# Editing a nanobody against a histidine triad protein

The target is a histidine triad (HIT) protein: MLDCIFCQIIQGQLPCARIYEDDRVLSFLDINPVARGHALVVPKRHYSTLFHIPPEDLEACIVAAKRVGAAVFKGVGASGLNVLQNNYRAAGQLIDHFHLHLIPRHAHDGFFTAWPGKPYPTGELDRILRKILPEV

The starting nanobody, numbered sequentially along its chain: QVQLVESGGGLVQAGGSLRLSCAASGFTSDNYFMNWFRRAPGKEREFVAAIYVPSGALFYTDSVQGRFTISRDHAKNTVSLQMNSLRPEDTAVYYCAAFDLSGPKFKRYWGQGTRVTVSA

Computed backbone of the complex, before any changes:
């Protein structure tokens, strides 16, 4: 895609700090990281979201993320790692090319507050489950 | 509207130096790369060097590493390419380019090119 930033990086038309590359996948440092060593893993073919990427390319991305994630974790001396993928603007996707974020973490680093969970009201768990199951 | 104007091309002997300049105007944000590309006779356009404007991060293709230096004058919004130890294979039309990353869609802007000829 000519208007996709990641496609242009893959084609060598935009530079990147490359970490790993194979026939299906490219990985590089995020140019605007949220933490030192924040890396991206992208498929070389353009797919917009988790719902668009075919299984073989998705598998290649997660396997590469394991390899690159281990390297980033060790290389920056991280105490934790988030692997995160956003779908659509509502979930924070800004680039319409599927990508995994690998974000190194340290204790008390100020990222991601506690998850604001709360229990379902009585009956709601089952009601929601019944809405989801036919769509599986 | 974004405009890019290159200057500084010319004829130089091998081993010599040349400085290209690119005046940039019309950007509404700073989230972009300033780049140099080149096209040698009969070849496809290839990446030479880039600077990421917000951080100043620098990128070079392997064949120019250590010989070429990209720099930016923030006050004048001018990007330069200092080309040292020039070789005949550096002969090409050199293009200034800006790649705008501020929106959800990648936008490209190109200058008209400036010709560099390196004679043996």
């Amino acid at each position: 895609m000519l208007d996709c930033i990641f496609c242009q990086i893959i084609q060598g038309q935009l530079p990147c700090a490359r970490i790993y590359e194979d026939d299906r996948v490219l990985s590089f440092l995020d140019i605007n990281p949220v933490a030192r060593g924040h890396a991206l893993v992208v498929p070389k073919r353009h797919y917009s979201t988790l719902f668009h990427i075919p299984p073989e390319d998705l598998e290649a991305c997660i396997v590469a993320a394991k390899r690159v994630g281990a390297a980033v974790f060790k290389g920056v001396g991280a105490s934790g790692l988030n692997v995160l993928q956003n779908n659509y603007r509502a979930a924070g996707q800004l680039i319409d090319h599927f990508h995994l974020h690998l974000i190194p973490r340290h204790a008390h680093d100020g990222f991601f507050t506690a998850w604001p969970g709360k229990p379902y009201p009585t009956g709601e768990l089952d009601r929601i489950l019944r809405k989801i199951l036919p769509e599986v | 509207q974004v405009q890019l104007v290159e200057s500084g091309g010319g004829l130089v002997q091998a081993g010599g130096s040349l400085r290209l300049s690119c005046a940039a105007s019309g950007f509404t944000s700073d989230n972009y790369f300033m780049n140099w590309f080149r096209r040698a006779p009969g070849k496809e356009r290839e990446f030479v060097a880039a600077i990421y404007v917000p951080s100043g991060a620098l990128f070079y293709t392997d064949s120019v590493q250590g010989r070429f230096t990209i720099s930016r004058d923030h006050a004048k919004n001018t990007v330069s390419l200092q080309m040292n130890s020039l070789r005949p294979e550096d002969t090409a039309v050199y293009y200034c380019a800006a790649f705008d990353l501020s929106g959800p869609k990648f936008k490209r802007y190109w200058g008209q090119g400036t010709r560099v000829t390196v004679s043996a």

All structures and binding outcomes here are computed predictions, not measurements.

1. The first variant puts arginine in place of the nanobody's Asn31, isoleucine in place of Phe33, aspartate in place of Gly56 and asparagine in place of Lys105. It is predicted to bind far worse than the starting design, which remains the parent, the best design so far. In the parent, Phe33 of CDR1 rests against target Leu14 and Pro15, and Lys105 of CDR3 forms a salt bridge with target Asp3, while the other edited residues make little contact. Losing the ring or the charge could be costly, but the variant has no reliable pose and no single edit can be blamed.

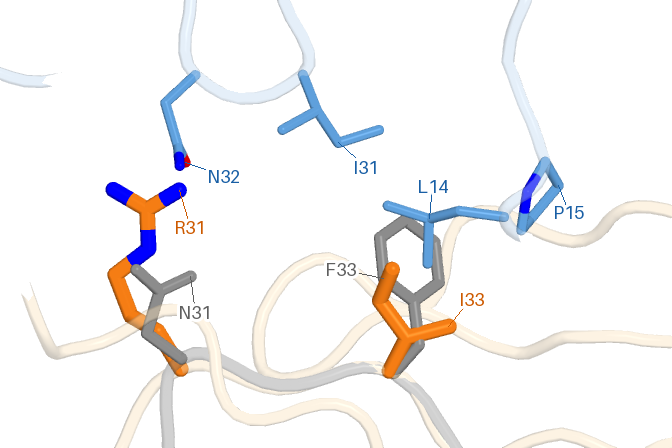
Isoleucine for Phe33 and arginine for Asn31, laid onto the parent's pose near target Leu14, Pro15, Ile31 and Asn32, with old side chains gray, new ones orange and target residues blue. Throughout, dashed lines are the polar contacts of just the one model drawn; some don't hold up in repeat predictions, and the text doesn't count them.

2. With valine in place of Phe59 in CDR2, predicted affinity falls sharply. The parent's ring spans target Pro15, Cys16 and Ile31, whereas the variant cannot be placed with confidence. Valine is also hydrophobic, but probably too short to cover this patch.

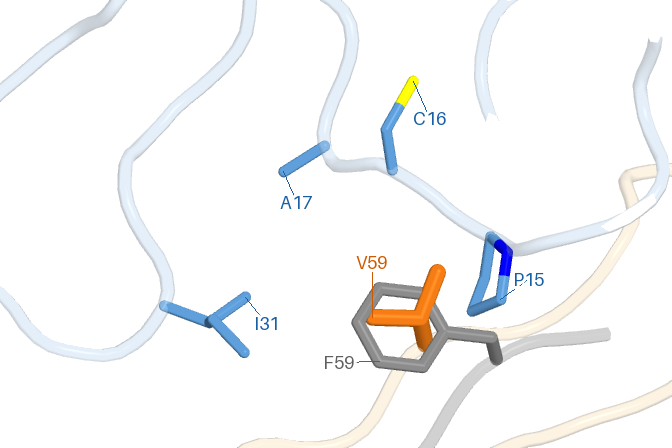
Valine for Phe59, beside target Pro15, Cys16, Ala17 and Ile31.

3. The binder with tyrosine in place of Phe99 in CDR3 is expected to bind about as avidly as the parent. Either ring lies against target Leu14, and binder Phe106 picks up a contact with target Leu2. The added hydroxyl seems to be tolerated without contributing, and the parent is kept.

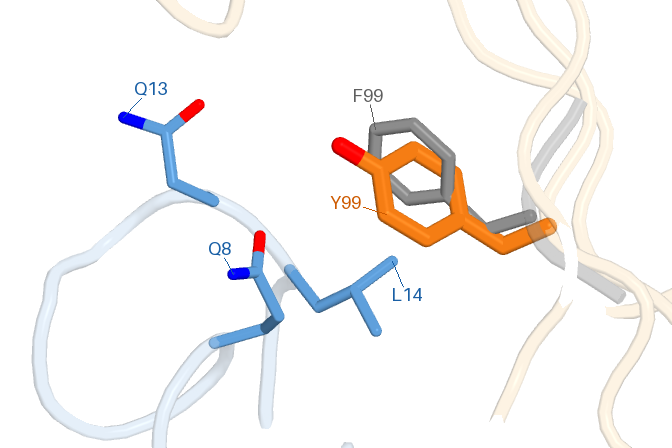
Tyrosine for Phe99, beside target Gln8, Gln13 and Leu14.

4. Aspartate in place of Asn35 in CDR1 is predicted to hurt binding badly. Asn35 only grazes target Pro15, so direct contacts do not explain why the variant has no dependable pose. One possibility is that a negative charge is poorly tolerated so near a nonpolar interface.

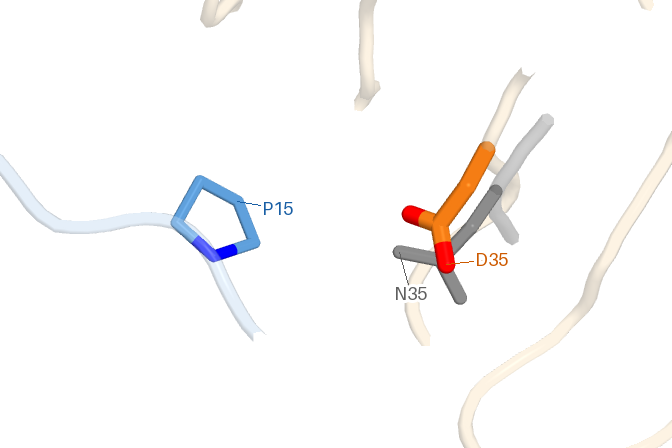
Aspartate for Asn35, beside target Pro15.

5. Relative to the parent, leucine in place of Phe33 leaves predicted complex formation about the same. Leucine keeps the contact with target Pro15 but gives up Leu14. Binder Ala50 also leaves target Pro15, and binder Tyr52 loses its packing and hydrogen bond with target Asn32. These contacts appear dispensable here, but the edit is not carried forward.

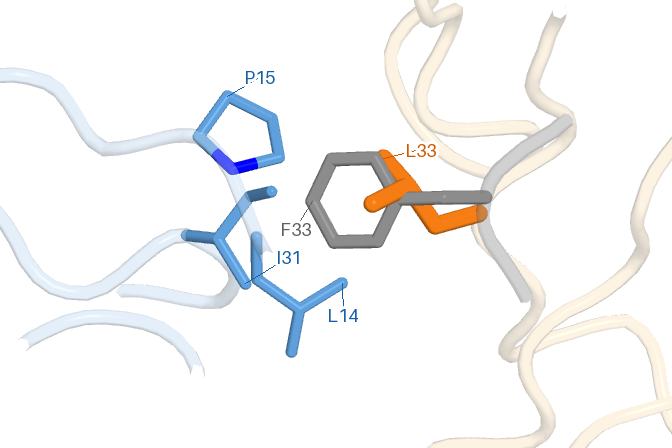
Leucine for Phe33, beside target Leu14, Pro15 and Ile31.

6. With valine in place of Phe33 and glycine in place of Leu101, modelled binding is greatly reduced. The edits shrink the side chain facing target Leu14 and Pro15 and remove the CDR3 side chain that meets target Ile5. No convincing pose emerges. Lost hydrophobic surface or a floppier loop could be responsible, though the edits cannot be separated.

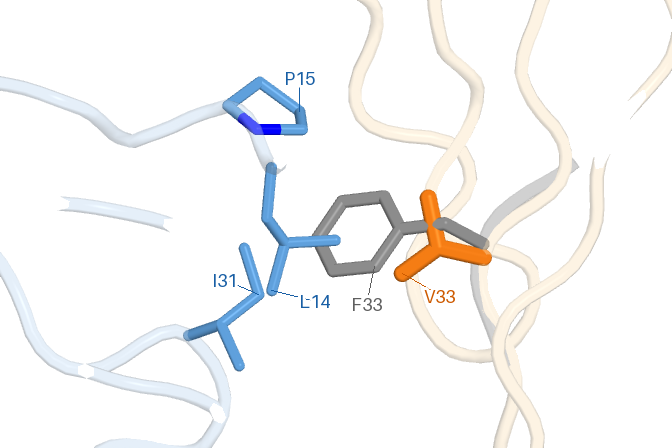
Valine for Phe33, laid onto the parent's pose near target Leu14, Pro15 and Ile31.

7. This variant has glutamine in place of Asn31, histidine in place of both Lys105 and Arg108, and asparagine in place of Phe106. It is predicted to bind far worse. In the parent, CDR3 holds the target's N-terminal segment: Lys105 pairs with target Asp3, Arg108 hydrogen-bonds to the backbone of target Leu2, and Phe106 lies across target Asp3, Cys4, Ile5 and Gln8. Changing all of these at once plausibly loosens that hold, but the pose is too uncertain to show how.

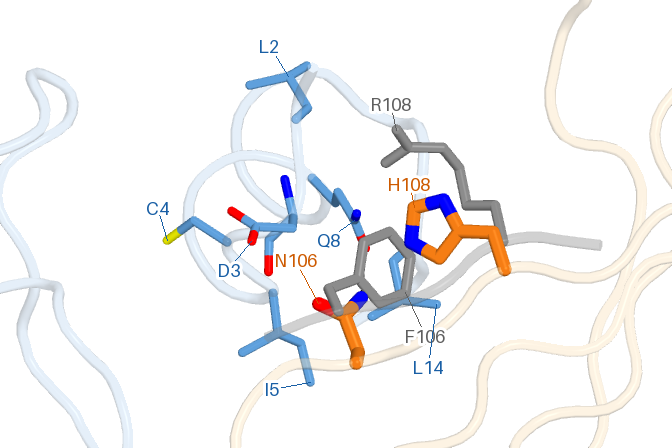
Asparagine for Phe106 and histidine for Arg108, beside target Leu2, Asp3, Cys4, Ile5, Gln8 and Leu14.

8. Next come tyrosine in place of Phe33, isoleucine in place of Phe59, valine in place of Leu101 and alanine in place of Phe106. Predicted affinity increases, and this variant becomes the parent. Tyr33 keeps target Pro15 but not Leu14, and Ile59 keeps target Pro15 and Cys16 but not Ile31. Ala106 gives up the old ring's contacts and a backbone-to-backbone hydrogen bond with target Asp3, instead touching target Leu14 and making a backbone hydrogen bond to target Gln8. Val101 meets target Leu14 as well as Ile5, while binder Phe99 gains target Pro15 and binder Arg108 gains target Gln13. Smaller side chains may let CDR3 settle toward target Leu14, although no edit can be credited alone.

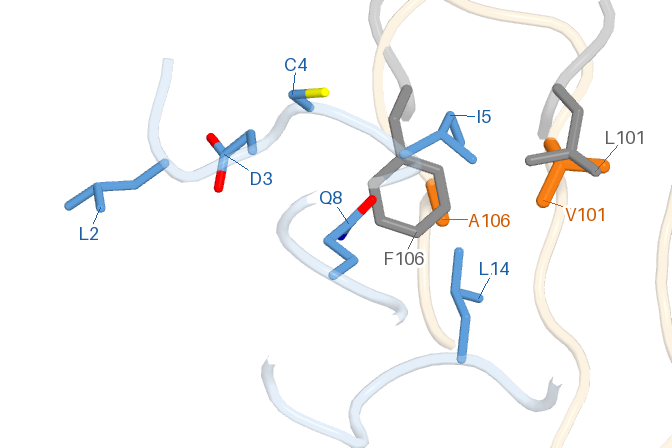
Alanine for Phe106 and valine for Leu101, beside target Leu2, Asp3, Cys4, Ile5, Gln8 and Leu14.

9. The binder with serine in place of Asn35 and isoleucine in place of Val101 is expected to bind about as avidly as the parent, which stays. Ser35 makes no consistent contact, and Ile101 keeps target Ile5 while losing Leu14. That serine is tolerated fits the idea that aspartate's charge was the earlier problem at position 35.

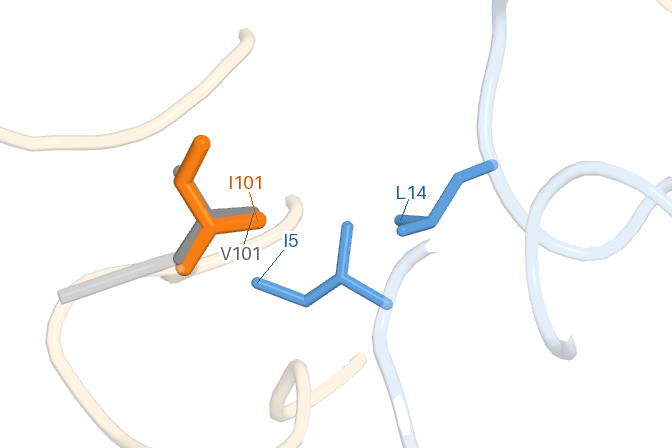
Isoleucine for Val101, beside target Ile5 and Leu14.

10. Valine in place of Phe99 is predicted to hurt binding severely, so the parent is unchanged. Valine still reaches target Leu14 but not Pro15. Binder Val101 and Ala106 both lose target Leu14, and Ala106 trades its hydrogen bond to target Gln8 for the backbone bond with Asp3. New contacts from Tyr33 to target Leu14 and from Arg108 to target Gln8 evidently do not compensate. In this parent, the ring seems to support the shifted arrangement of CDR3.

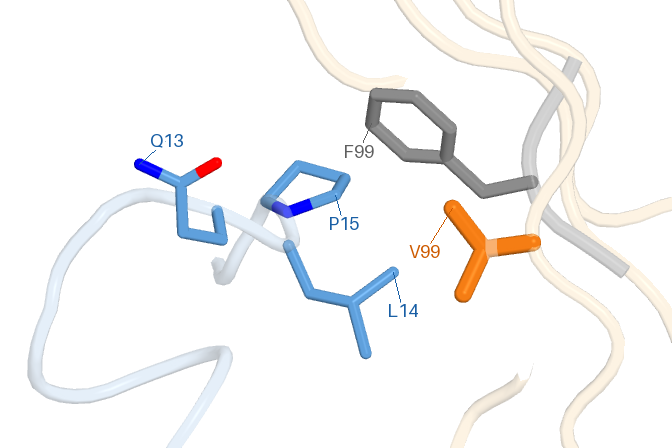
Valine for Phe99, beside target Gln13, Leu14 and Pro15.

11. Here the edits are isoleucine in place of Tyr33, arginine in place of Ala57, tyrosine in place of Phe99 and phenylalanine in place of Ala106. Relative to the parent, they are predicted to strongly disfavor complex formation. The parent's Tyr33, Phe99 and Ala106 gather around target Leu14 and Pro15, and Ala57 of CDR2 brushes target Ile31. Crowding in CDR3, a new charge near a nonpolar patch or a β-branched residue at 33 could each matter, and there is no trustworthy pose to decide among them.

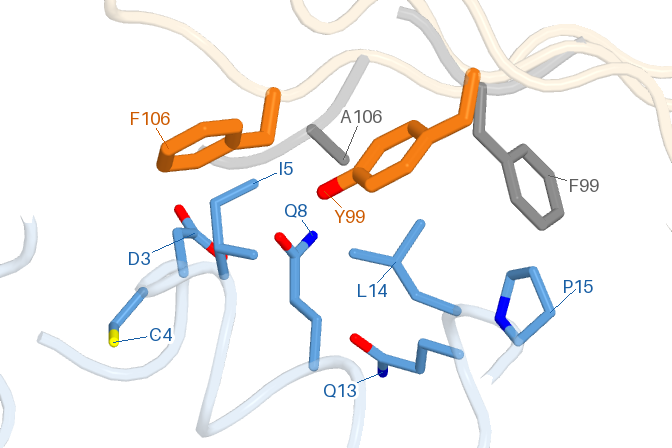
Phenylalanine for Ala106 and tyrosine for Phe99, laid onto the parent's pose near target Asp3, Ile5, Gln8, Leu14 and Pro15.

12. With phenylalanine in place of Ile59 and valine in place of Phe99, predicted binding is enhanced, giving a new parent. Phe59 recovers target Ile31 alongside Pro15 and Cys16. Val99 touches only target Leu14, and CDR3 rearranges much as in variant 10, with Ala106 bonding to the backbone of target Asp3. Tyr33 gains target Leu14, and framework Phe37 regains target Gln13. This variant differs from variant 10 only at position 59, so that ring accounts for the turnaround, probably through its broader reach. Whether Val99 itself helps alongside Phe59 is untested.

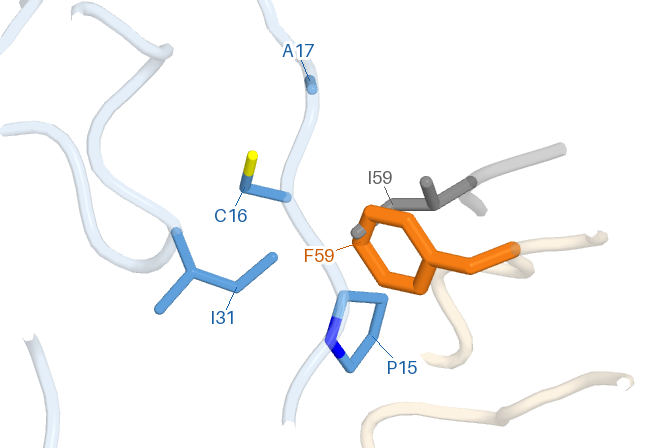
Phenylalanine for Ile59, beside target Pro15, Cys16, Ala17 and Ile31.

13. The variant with tyrosine in place of Pro104 in CDR3 is predicted to bind better and becomes the parent. Proline only skims target Cys4, Ile5, Leu94 and Ile95, whereas tyrosine sits against Leu94 and Ile95. Binder Ala106 also gains target Ile5. The large ring probably buries a hydrophobic loop surface that was hardly used before.

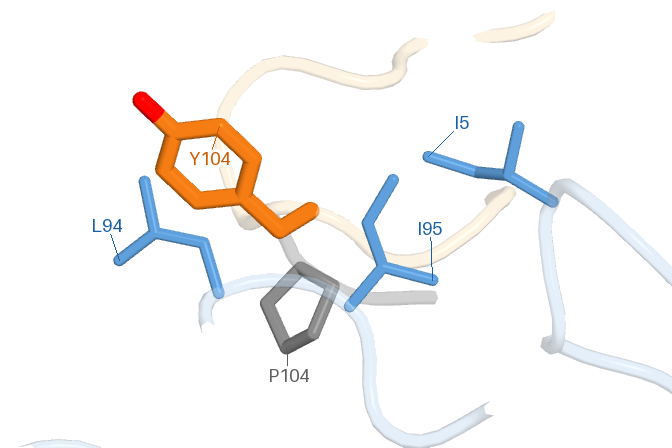
Tyrosine for Pro104, beside target Ile5, Leu94 and Ile95.

14. With valine in place of Phe59 in this parent, predicted affinity drops steeply. Valine retains target Pro15 but loses Cys16 and Ile31. This supports the reading of variant 2, that valine is too small for the patch.

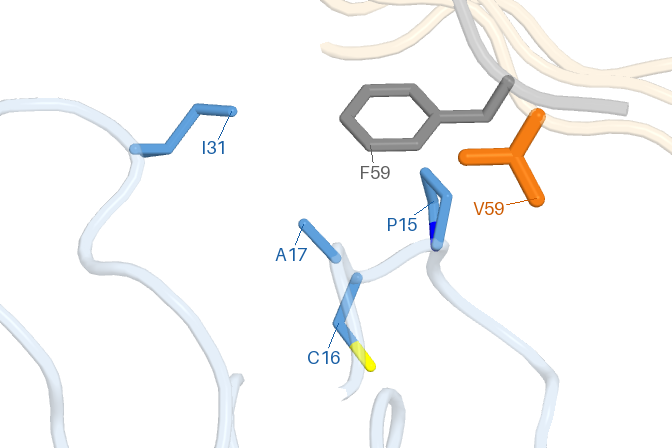
Valine for Phe59, beside target Pro15, Cys16, Ala17 and Ile31.

15. The binder with isoleucine in place of Tyr104 is expected to bind less avidly than the parent. Isoleucine makes only glancing contact with target Ile5, Arg89, Leu94 and Asp96, losing the close fit against Leu94 and Ile95, and binder Ala106 loses target Ile5. Hydrophobicity alone seems insufficient without the ring's reach and flat face.

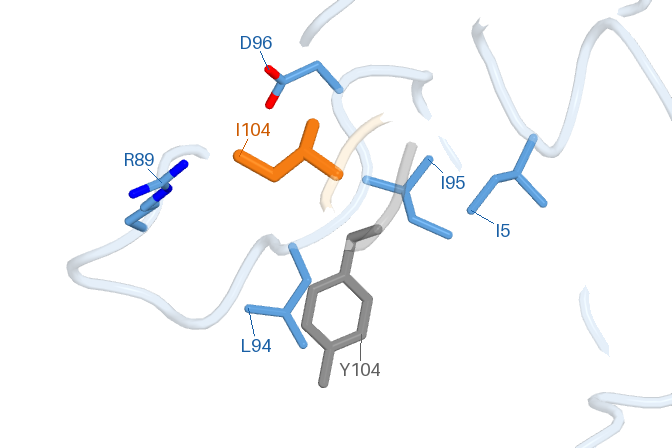
Isoleucine for Tyr104, beside target Ile5, Arg89, Leu94, Ile95 and Asp96.

The best design is variant 13, which has a confidently modelled interface and is predicted to bind far better than the start. It carries Tyr33, Val99, Val101, Tyr104 and Ala106, with the original Phe59 restored.

Its sequence is: QVQLVESGGGLVQAGGSLRLSCAASGFTSDNYYMNWFRRAPGKEREFVAAIYVPSGALFYTDSVQGRFTISRDHAKNTVSLQMNSLRPEDTAVYYCAAVDVSGYKAKRYWGQGTRVTVSA

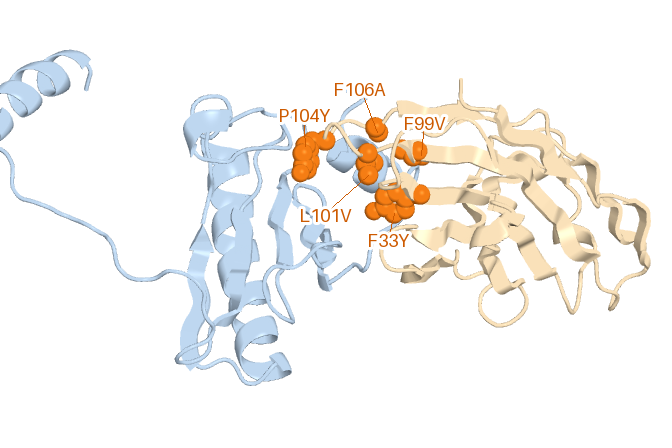
The final complex, with the target pale blue, the binder pale orange and side chains that differ from the start as orange spheres.

For this target, the predictions favor hydrophobic cover over the loop containing Leu14, Pro15 and Cys16. The clearest preference is for phenylalanine at binder position 59, which also reaches target Ile31. Binder Tyr33, Phe47, Ala50 and Val99 complete the cover, with Tyr52 beside target Ile31 and Asn32. Position 33 accepts an aromatic residue or leucine. Position 99 accepts an aromatic residue, and valine fares well there only alongside Phe59.

In CDR3, the predictions favor tyrosine at 104 against target Leu94 and Ile95, and an aliphatic residue at 101 against target Ile5. Alanine suffices at 106 in the final design, where its hydrogen bond to target Asp3 needs only backbone. Lys105 stays beside target Asp3, and Arg108 hydrogen-bonds to target Gln8 and Gln13, though neither is tested alone.

The predictions argue against valine at 59, aspartate at 35 and isoleucine at 104. Valine or isoleucine at 33 and glycine at 101 are also suspect, but they appear only alongside other edits.